Engineer: Which surface of the target does this nanobody cover?

Analyst: A helical face of a hemerythrin-like domain-containing protein from Ignavibacteriota. All structures here are computed, and outcomes reflect predictions about the interface rather than measured affinities.

Engineer: The target sequence is MQFLEWNDTYNIGVKEIDNQHRGLFDIISKLFTSRMVEPDGKYFFLTLNKFAEYAQVHFSTEERYMQEAQYPKFEEHQREHNLFIAQVLQYVREVQNKKPDIENKTLVFLKEWYLAHILGTDRDLEIFFKTKGFK

The starting binder is DVQLVESGGGLVQAGGSLGLSCAASGTISRILAMGWYRQAPGKQREMVATSFGGGRTLYADSAKGRFTISRDNAKNTVYLQMNSLKPEDTAVYYCNYFAIDPDDRLEDYWGQGTQVTVSS

Predicted complex (target, then binder):
Amino acid sequence: MQFLEWNDTYNIGVKEIDNQHRGLFDIISKLFTSRMVEPDGKYFFLTLNKFAEYAQVHFSTEERYMQEAQYPKFEEHQREHNLFIAQVLQYVREVQNKKPDIENKTLVFLKEWYLAHILGTDRDLEIFFKTKGFK
Amino acid sequence: DVQLVESGGGLVQAGGSLGLSCAASGTISRILAMGWYRQAPGKQREMVATSFGGGRTLYADSAKGRFTISRDNAKNTVYLQMNSLKPEDTAVYYCNYFAIDPDDRLEDYWGQGTQVTVSS
Repeated sequence: MQFLEWNDTYNIGVKEIDNQHRGLFDIISKLFTSRMVEPDGKYFFLTLNKFAEYAQVHFSTEERYMQEAQYPKFEEHQREHNLFIAQVLQYVREVQNKKPDIENKTLVFLKEWYLAHILGTDRDLEIFFKTKGFK
Repeated sequence: DVQLVESGGGLVQAGGSLGLSCAASGTISRILAMGWYRQAPGKQREMVATSFGGGRTLYADSAKGRFTISRDNAKNTVYLQMNSLKPEDTAVYYCNYFAIDPDDRLEDYWGQGTQVTVSS
């Protein structure tokens, strides 16, 4: 059963951002498979920490491009990023505390947020970047 | 060991201002977030403001526009400037440092809290 399948239509046309979107996708897929490799949850926890760190780097990259382009919805988009980071860090805390069913909740949240962000908020960004010639 | 010491609380009139500070004693490795939470009597602890790495900030809706979080990384200190205070802001305010040590272990440090009381 496929948890999350990459689609090239997820690319927004800015190479650095597109590479990082693929990187986030790969880490989410690794989180999904990690539960089958190491049932005590140590590998899942370490991978989630790496996800949290990479996501912050990626959002900073996106935001740099938004600022360079003077993207009019920058503050709204940045708030969405910050709310996501706060929720991911809360999941890191709960995974460490071994809350019941937390790995499933984390995976569902990450999958749903990731697809909604790429297919929604980042589409607005893609359209705007094309008017500015960003690649 | 890391200990957090909050200061700056007290009694203030509605419409007034207070500045809180929280200094970490000891060495904190990789800080993911520094923030302020509050707990009013009979209520659950709630986030007020969080400062993430790279200068990112997040505010609760009740604090946005009135409160400002800032930090001094050289001093391992986080600040909360609270303006236009209301009686509803009365609570014990806690600072929180959320970090990962060199062995990739999560460290979640909390202060003992400082009382803020806003009189009408």

Numbering runs sequentially along each chain. With its CDR2 mutation Arg56→Phe, would the nanobody bind the target better or worse than the starting design?

Analyst: Far worse, by prediction. Arg56 forms a salt bridge with the target's Glu63, hydrogen-bonds to Asn82 and the Phe59 backbone, and rests against Phe59. The candidate has no reliable placement, plausibly because phenylalanine cannot supply those polar bonds.

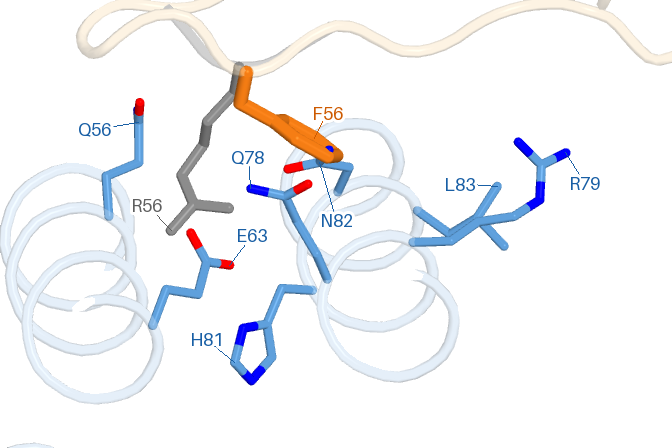
Arg56→Phe overlaid on the earlier pose near the target's Glu63 and Asn82, with the old side chain gray, the new orange and target residues blue. Dashes in these pictures mark polar contacts in a single prediction; some don't hold up in repeat predictions, and the text doesn't count them.

Engineer: Does Leu106→Ala, in CDR3, improve binding, or is it a liability?

Analyst: It greatly improves predicted binding and becomes the incumbent. Leucine touches the target's Phe45, Val92, Arg93 and Gln96, while alanine keeps only Phe45 and the backbone hydrogen bond to Gln96. The binder's Asp104 gains the target's Leu46, and Arg56 loses Phe59. The loop may settle more comfortably, but the contacts alone don't explain the gain.

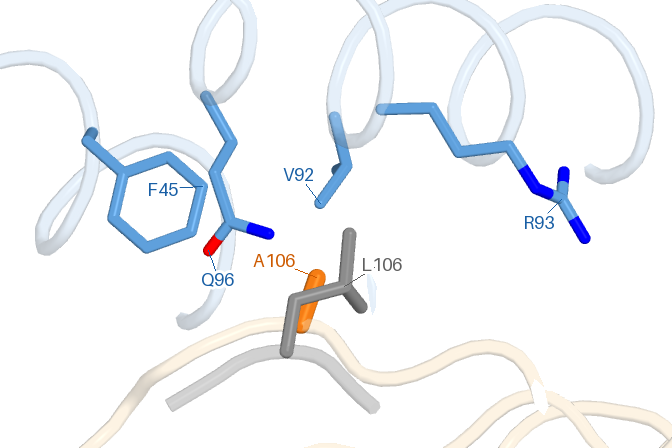
Leu106→Ala beside the target's Phe45, Val92, Arg93 and Gln96.

Engineer: Does Phe52→Leu, in CDR2, impair binding?

Analyst: No, predicted binding is about the same, and the incumbent stays. Phenylalanine covers the target's Ile85, Ala86 and Leu89, whereas leucine meets Asn82 and Ile85. The binder's Arg56 trades its bond to the target's Asn82 for one to the Gln56 backbone, and Asp61 loses its salt bridge to Arg79. Another hydrophobic side chain seems tolerable here.

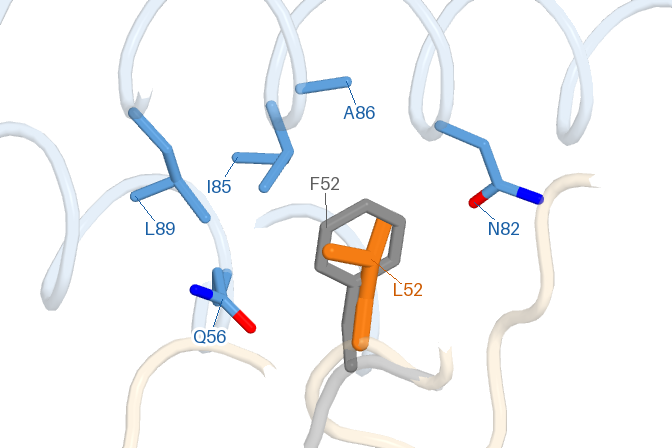
Phe52→Leu beside the target's Asn82, Ile85, Ala86 and Leu89.

Engineer: With Phe52→His and Ala106→Ile, is the binder stronger or weaker?

Analyst: Much weaker, as modelled. No dependable pose shows what replaces the old contacts. Histidine brings polarity to the target's hydrophobic Ile85 and Leu89, and branched isoleucine might crowd Phe45, but either could be responsible.

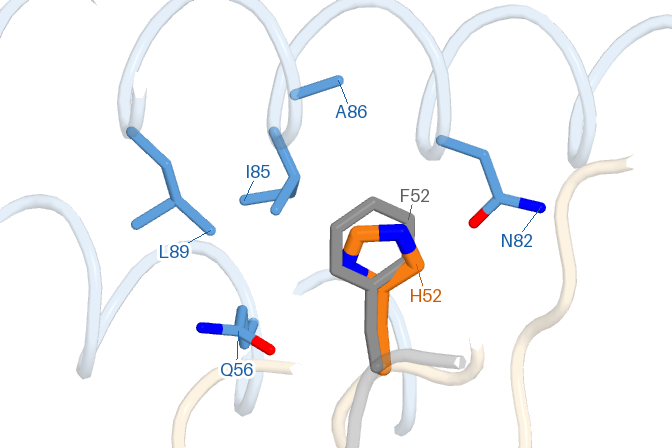
Phe52→His near the target's Ile85, Ala86 and Leu89.

Engineer: Would Leu32→Tyr, in CDR1, with Arg56→Lys bind better or worse than the incumbent?

Analyst: Far worse in the prediction, with the placement uncertain. In the incumbent, Leu32 touches the target's Leu89, while Arg56 bonds to Ser60, Glu63 and Asn82. Lysine keeps the charge but lacks the guanidinium group that can bridge several partners. The bulkier tyrosine could also contribute.

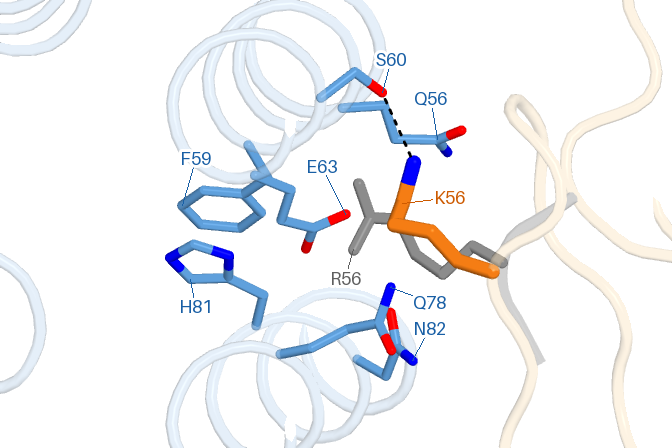
Arg56→Lys near the target's Ser60, Glu63 and Asn82.

Engineer: Are Ala106→His and Glu107→Arg an improvement or a liability?

Analyst: A predicted improvement, and both enter the incumbent. His106 retains alanine's contacts, reaches the target's Val92 and hydrogen-bonds to Asn49, although the binder's Asp104 loses Leu46. A polar ring plausibly suits this partly hydrophobic site. Residue 107 makes no lasting target contact in either form, but its charge reversal could still matter.

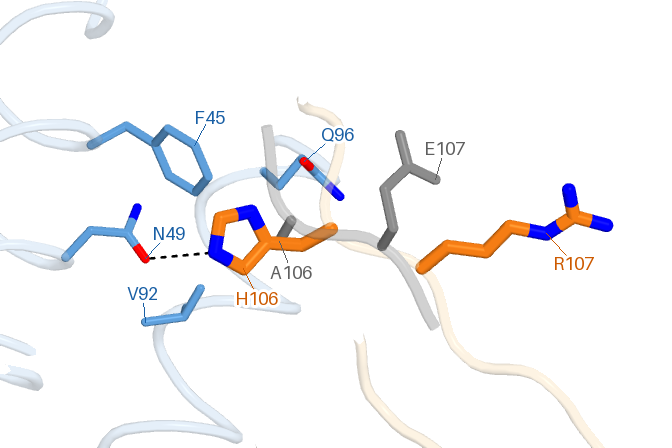
Ala106→His and Glu107→Arg, with the target's Phe45, Asn49, Val92 and Gln96.

Engineer: Do Ser29→Phe, in CDR1, and His106→Leu impair binding?

Analyst: Yes, predicted binding is severely impaired, and no convincing pose emerges. Leucine cannot make histidine's bond to the target's Asn49, while Ser29 has no steady contact to lose. Yet the starting binder docks with Leu106, so the new phenylalanine may share the blame.

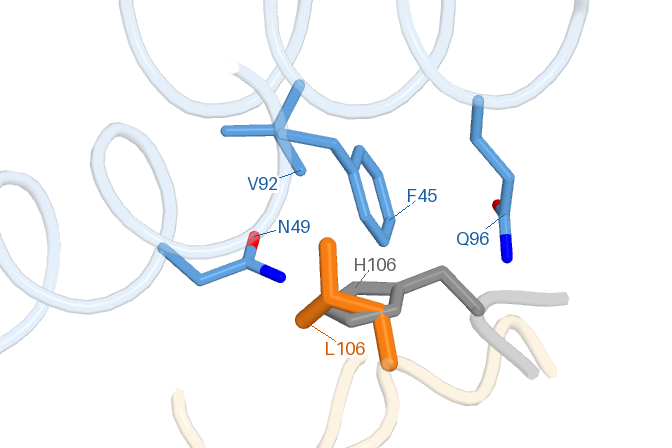
His106→Leu near the target's Phe45, Asn49, Val92 and Gln96.

Engineer: Would you call Thr57→Gln, in CDR2, with Phe98→Leu, in CDR3, stronger or weaker?

Analyst: Much weaker, by computation. Gln57 preserves the backbone bond to the target's Asn82, and Leu98 still meets Leu89 and Arg93. The binder's Tyr59 loses its backbone bond to Arg79. Leucine may cover its partners less well than a flat ring, but such similar contacts leave the size of the drop unexplained.

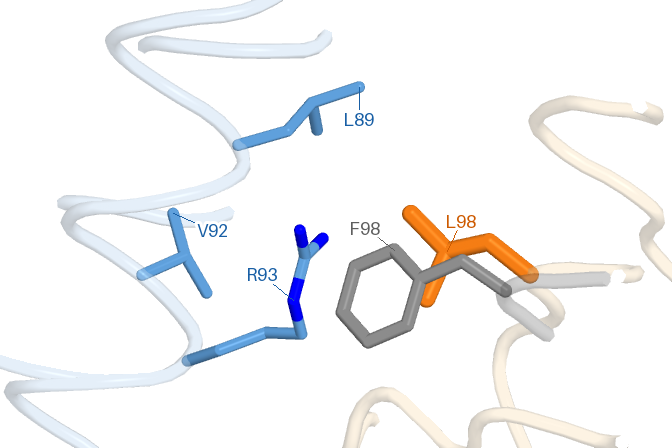
Phe98→Leu beside the target's Leu89, Val92 and Arg93.

Engineer: Would Phe52→Tyr with Arg56→Tyr bind better or worse?

Analyst: The prediction is far worse, without a trustworthy pose. Tyr52 adds a hydroxyl where phenylalanine meets hydrophobic residues, and Tyr56 cannot form the salt bridge to the target's Glu63. The latter echoes the earlier aromatic substitution at 56, though the two effects aren't separated.

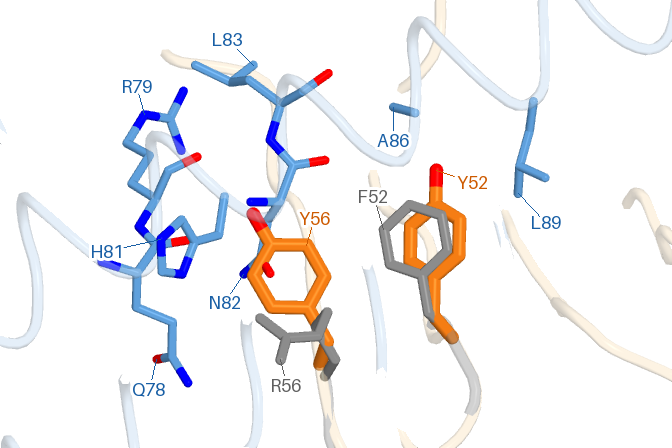
Arg56→Tyr and Phe52→Tyr overlaid on the earlier pose near the target's Asn82, Ala86 and Leu89.

Engineer: Do Phe98→Gln and His106→Thr help, or are they a liability?

Analyst: They are a large predicted liability. Gln98 hydrogen-bonds to the target's Arg93 and the Leu89 backbone but gives up phenylalanine's packing against Leu89. Thr106 keeps Val92 and the bond to Gln96, losing Phe45 and Asn49. The new polar bonds apparently don't repay what the two rings provide.

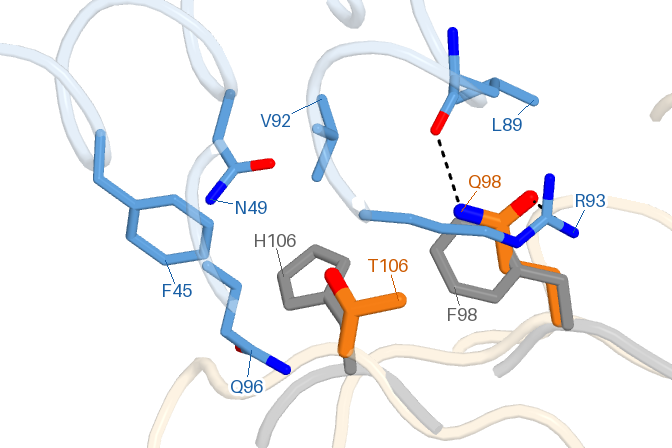
His106→Thr and Phe98→Gln, with the target's Phe45, Asn49, Leu89 and Arg93.

Engineer: Do Phe98→Glu and Asp108→Val impair binding?

Analyst: Yes, heavily, in the model. The salt bridge to the target's Arg93 moves from binder position 108 to 98, and valine merely leans against Arg93. The binder's Gly53 and Ile100 gain contacts, but Arg56 leaves Ile85, and the Tyr59 bond to Arg79 and His106 bond to Asn49 disappear. A carboxylate beside the target's hydrophobic Leu89 may be costly.

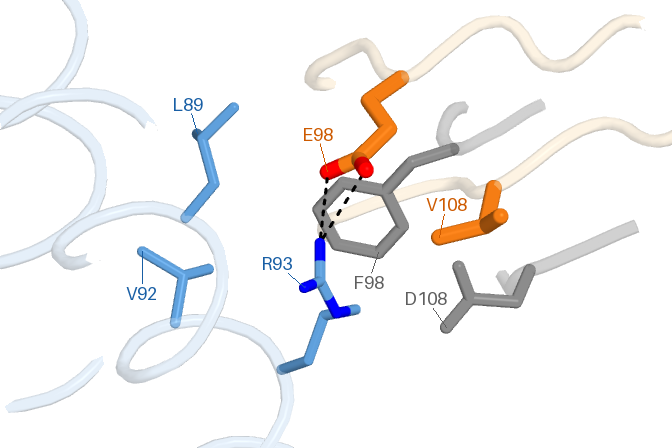
Phe98→Glu and Asp108→Val beside the target's Leu89, Val92 and Arg93.

Engineer: Is the candidate with Leu32→Lys and Tyr59→Asp, in CDR2, stronger or weaker?

Analyst: Stronger, by prediction, and it becomes the incumbent. Lys32 exchanges leucine's contact with the target's Leu89 for a salt bridge to Glu53. Asp59 keeps the backbone bond to Arg79, and the binder's Lys64 no longer sits near that like-charged arginine. Better charge matching is a reasonable inference, though neither mutation is isolated.

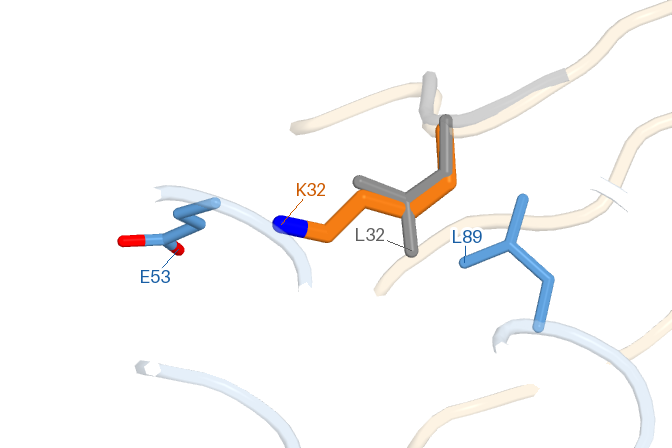
Leu32→Lys with the target's Glu53 and Leu89.

Engineer: Would Arg30→Tyr, in CDR1, with His106→Phe bind better or worse?

Analyst: Worse, as computed. Residue 30 has no stable contact before or after. Phe106 only touches the target's Gln96, losing histidine's hydrogen bonds and its contacts with Phe45 and Val92. The binder's Asn96, Ile100 and Asp104 pick up Arg93, Asn49 and Phe45 respectively, apparently without compensating. A ring alone may not be enough at 106.

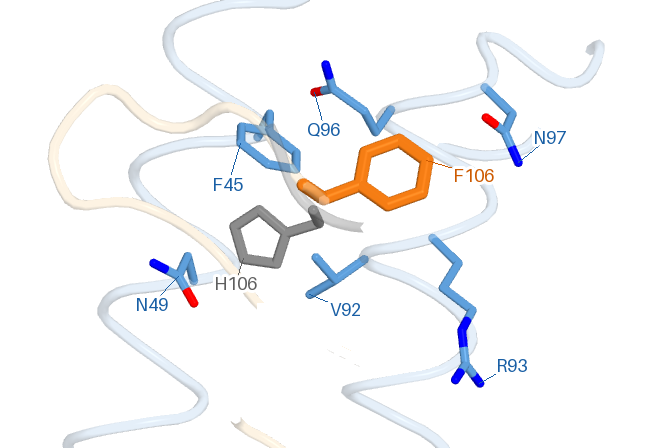
His106→Phe near the target's Phe45, Asn49, Val92 and Gln96.

Engineer: Do Phe98→Trp and Asp108→Ala improve binding, or are they a liability?

Analyst: A large liability, the model predicts. Tryptophan keeps the contacts with the target's Leu89 and Arg93, but Ala108 loses Arg93 entirely, and the binder's Lys64 again approaches Arg79. The missing salt bridge is a plausible cause, although the larger ring may also fit poorly.

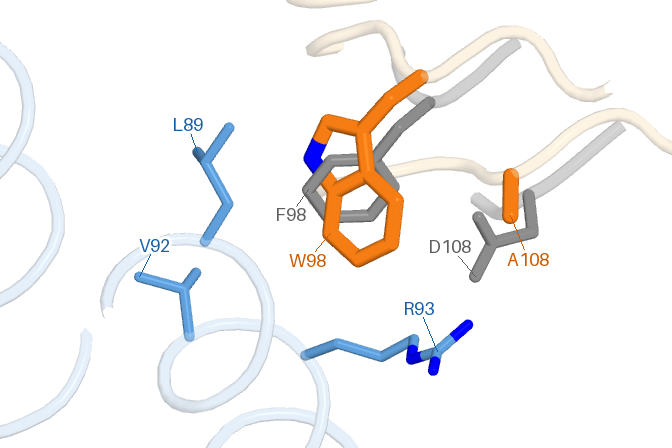
Phe98→Trp and Asp108→Ala beside the target's Leu89, Val92 and Arg93.

Engineer: Do Phe52→Leu and Leu58→Asp, both in CDR2, impair binding?

Analyst: Yes, predicted binding falls sharply and the pose is unresolved. Leu58 normally lies against the target's Asn82 and Leu83, where a charge could be hard to bury. Since Phe52→Leu alone is neutral in an earlier incumbent, aspartate is the likelier cause.

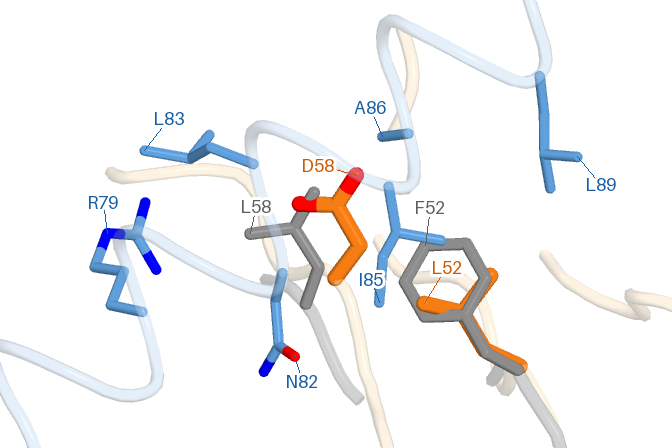
Phe52→Leu and Leu58→Asp overlaid on the earlier pose near the target's Asn82, Leu83, Ile85 and Leu89.

Engineer: Which design is best overall?

Analyst: The one carrying Leu32→Lys, Tyr59→Asp, Leu106→His and Glu107→Arg. It has a confidently modelled interface and far better predicted binding than the start. Its sequence is DVQLVESGGGLVQAGGSLGLSCAASGTISRIKAMGWYRQAPGKQREMVATSFGGGRTLDADSAKGRFTISRDNAKNTVYLQMNSLKPEDTAVYYCNYFAIDPDDRHRDYWGQGTQVTVSS

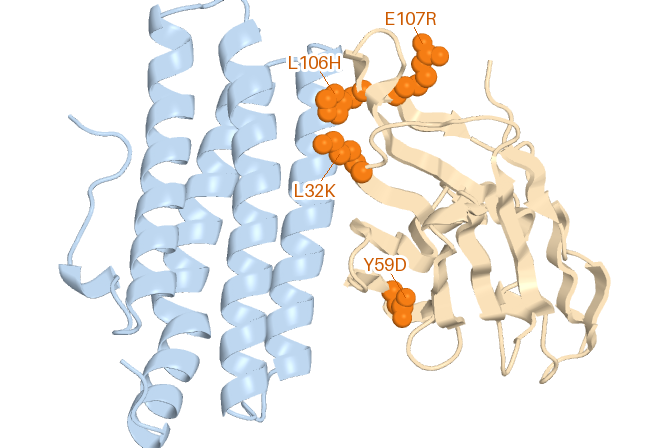
The final complex, with the target pale blue, the binder pale orange and side chains that differ from the start as orange spheres.

Engineer: What does this target want from a binder?

Analyst: The predictions favor a hydrophobic center bordered by matched charges. The binder's Phe52, Leu58 and Phe98 cover the target's Leu83, Ile85, Ala86 and Leu89, with leucine also tolerated at 52. Around them, the binder's Arg56 pairs with Glu63, Lys32 with Glu53, Asp61 with Arg79 and Asp108 with Arg93, while the backbone at 57 and 59 bonds to Asn82 and Arg79. At 106, alanine is favored over leucine, and the best design uses histidine to reach both Phe45 and Asn49.

The predictions argue against replacing Arg56 or Phe98, removing the acid at 108, putting polar groups at 52 or 58, and placing large, purely hydrophobic side chains at 106. Most of these warnings come from paired mutations, so the firmest are against phenylalanine at 56 and leucine at 106.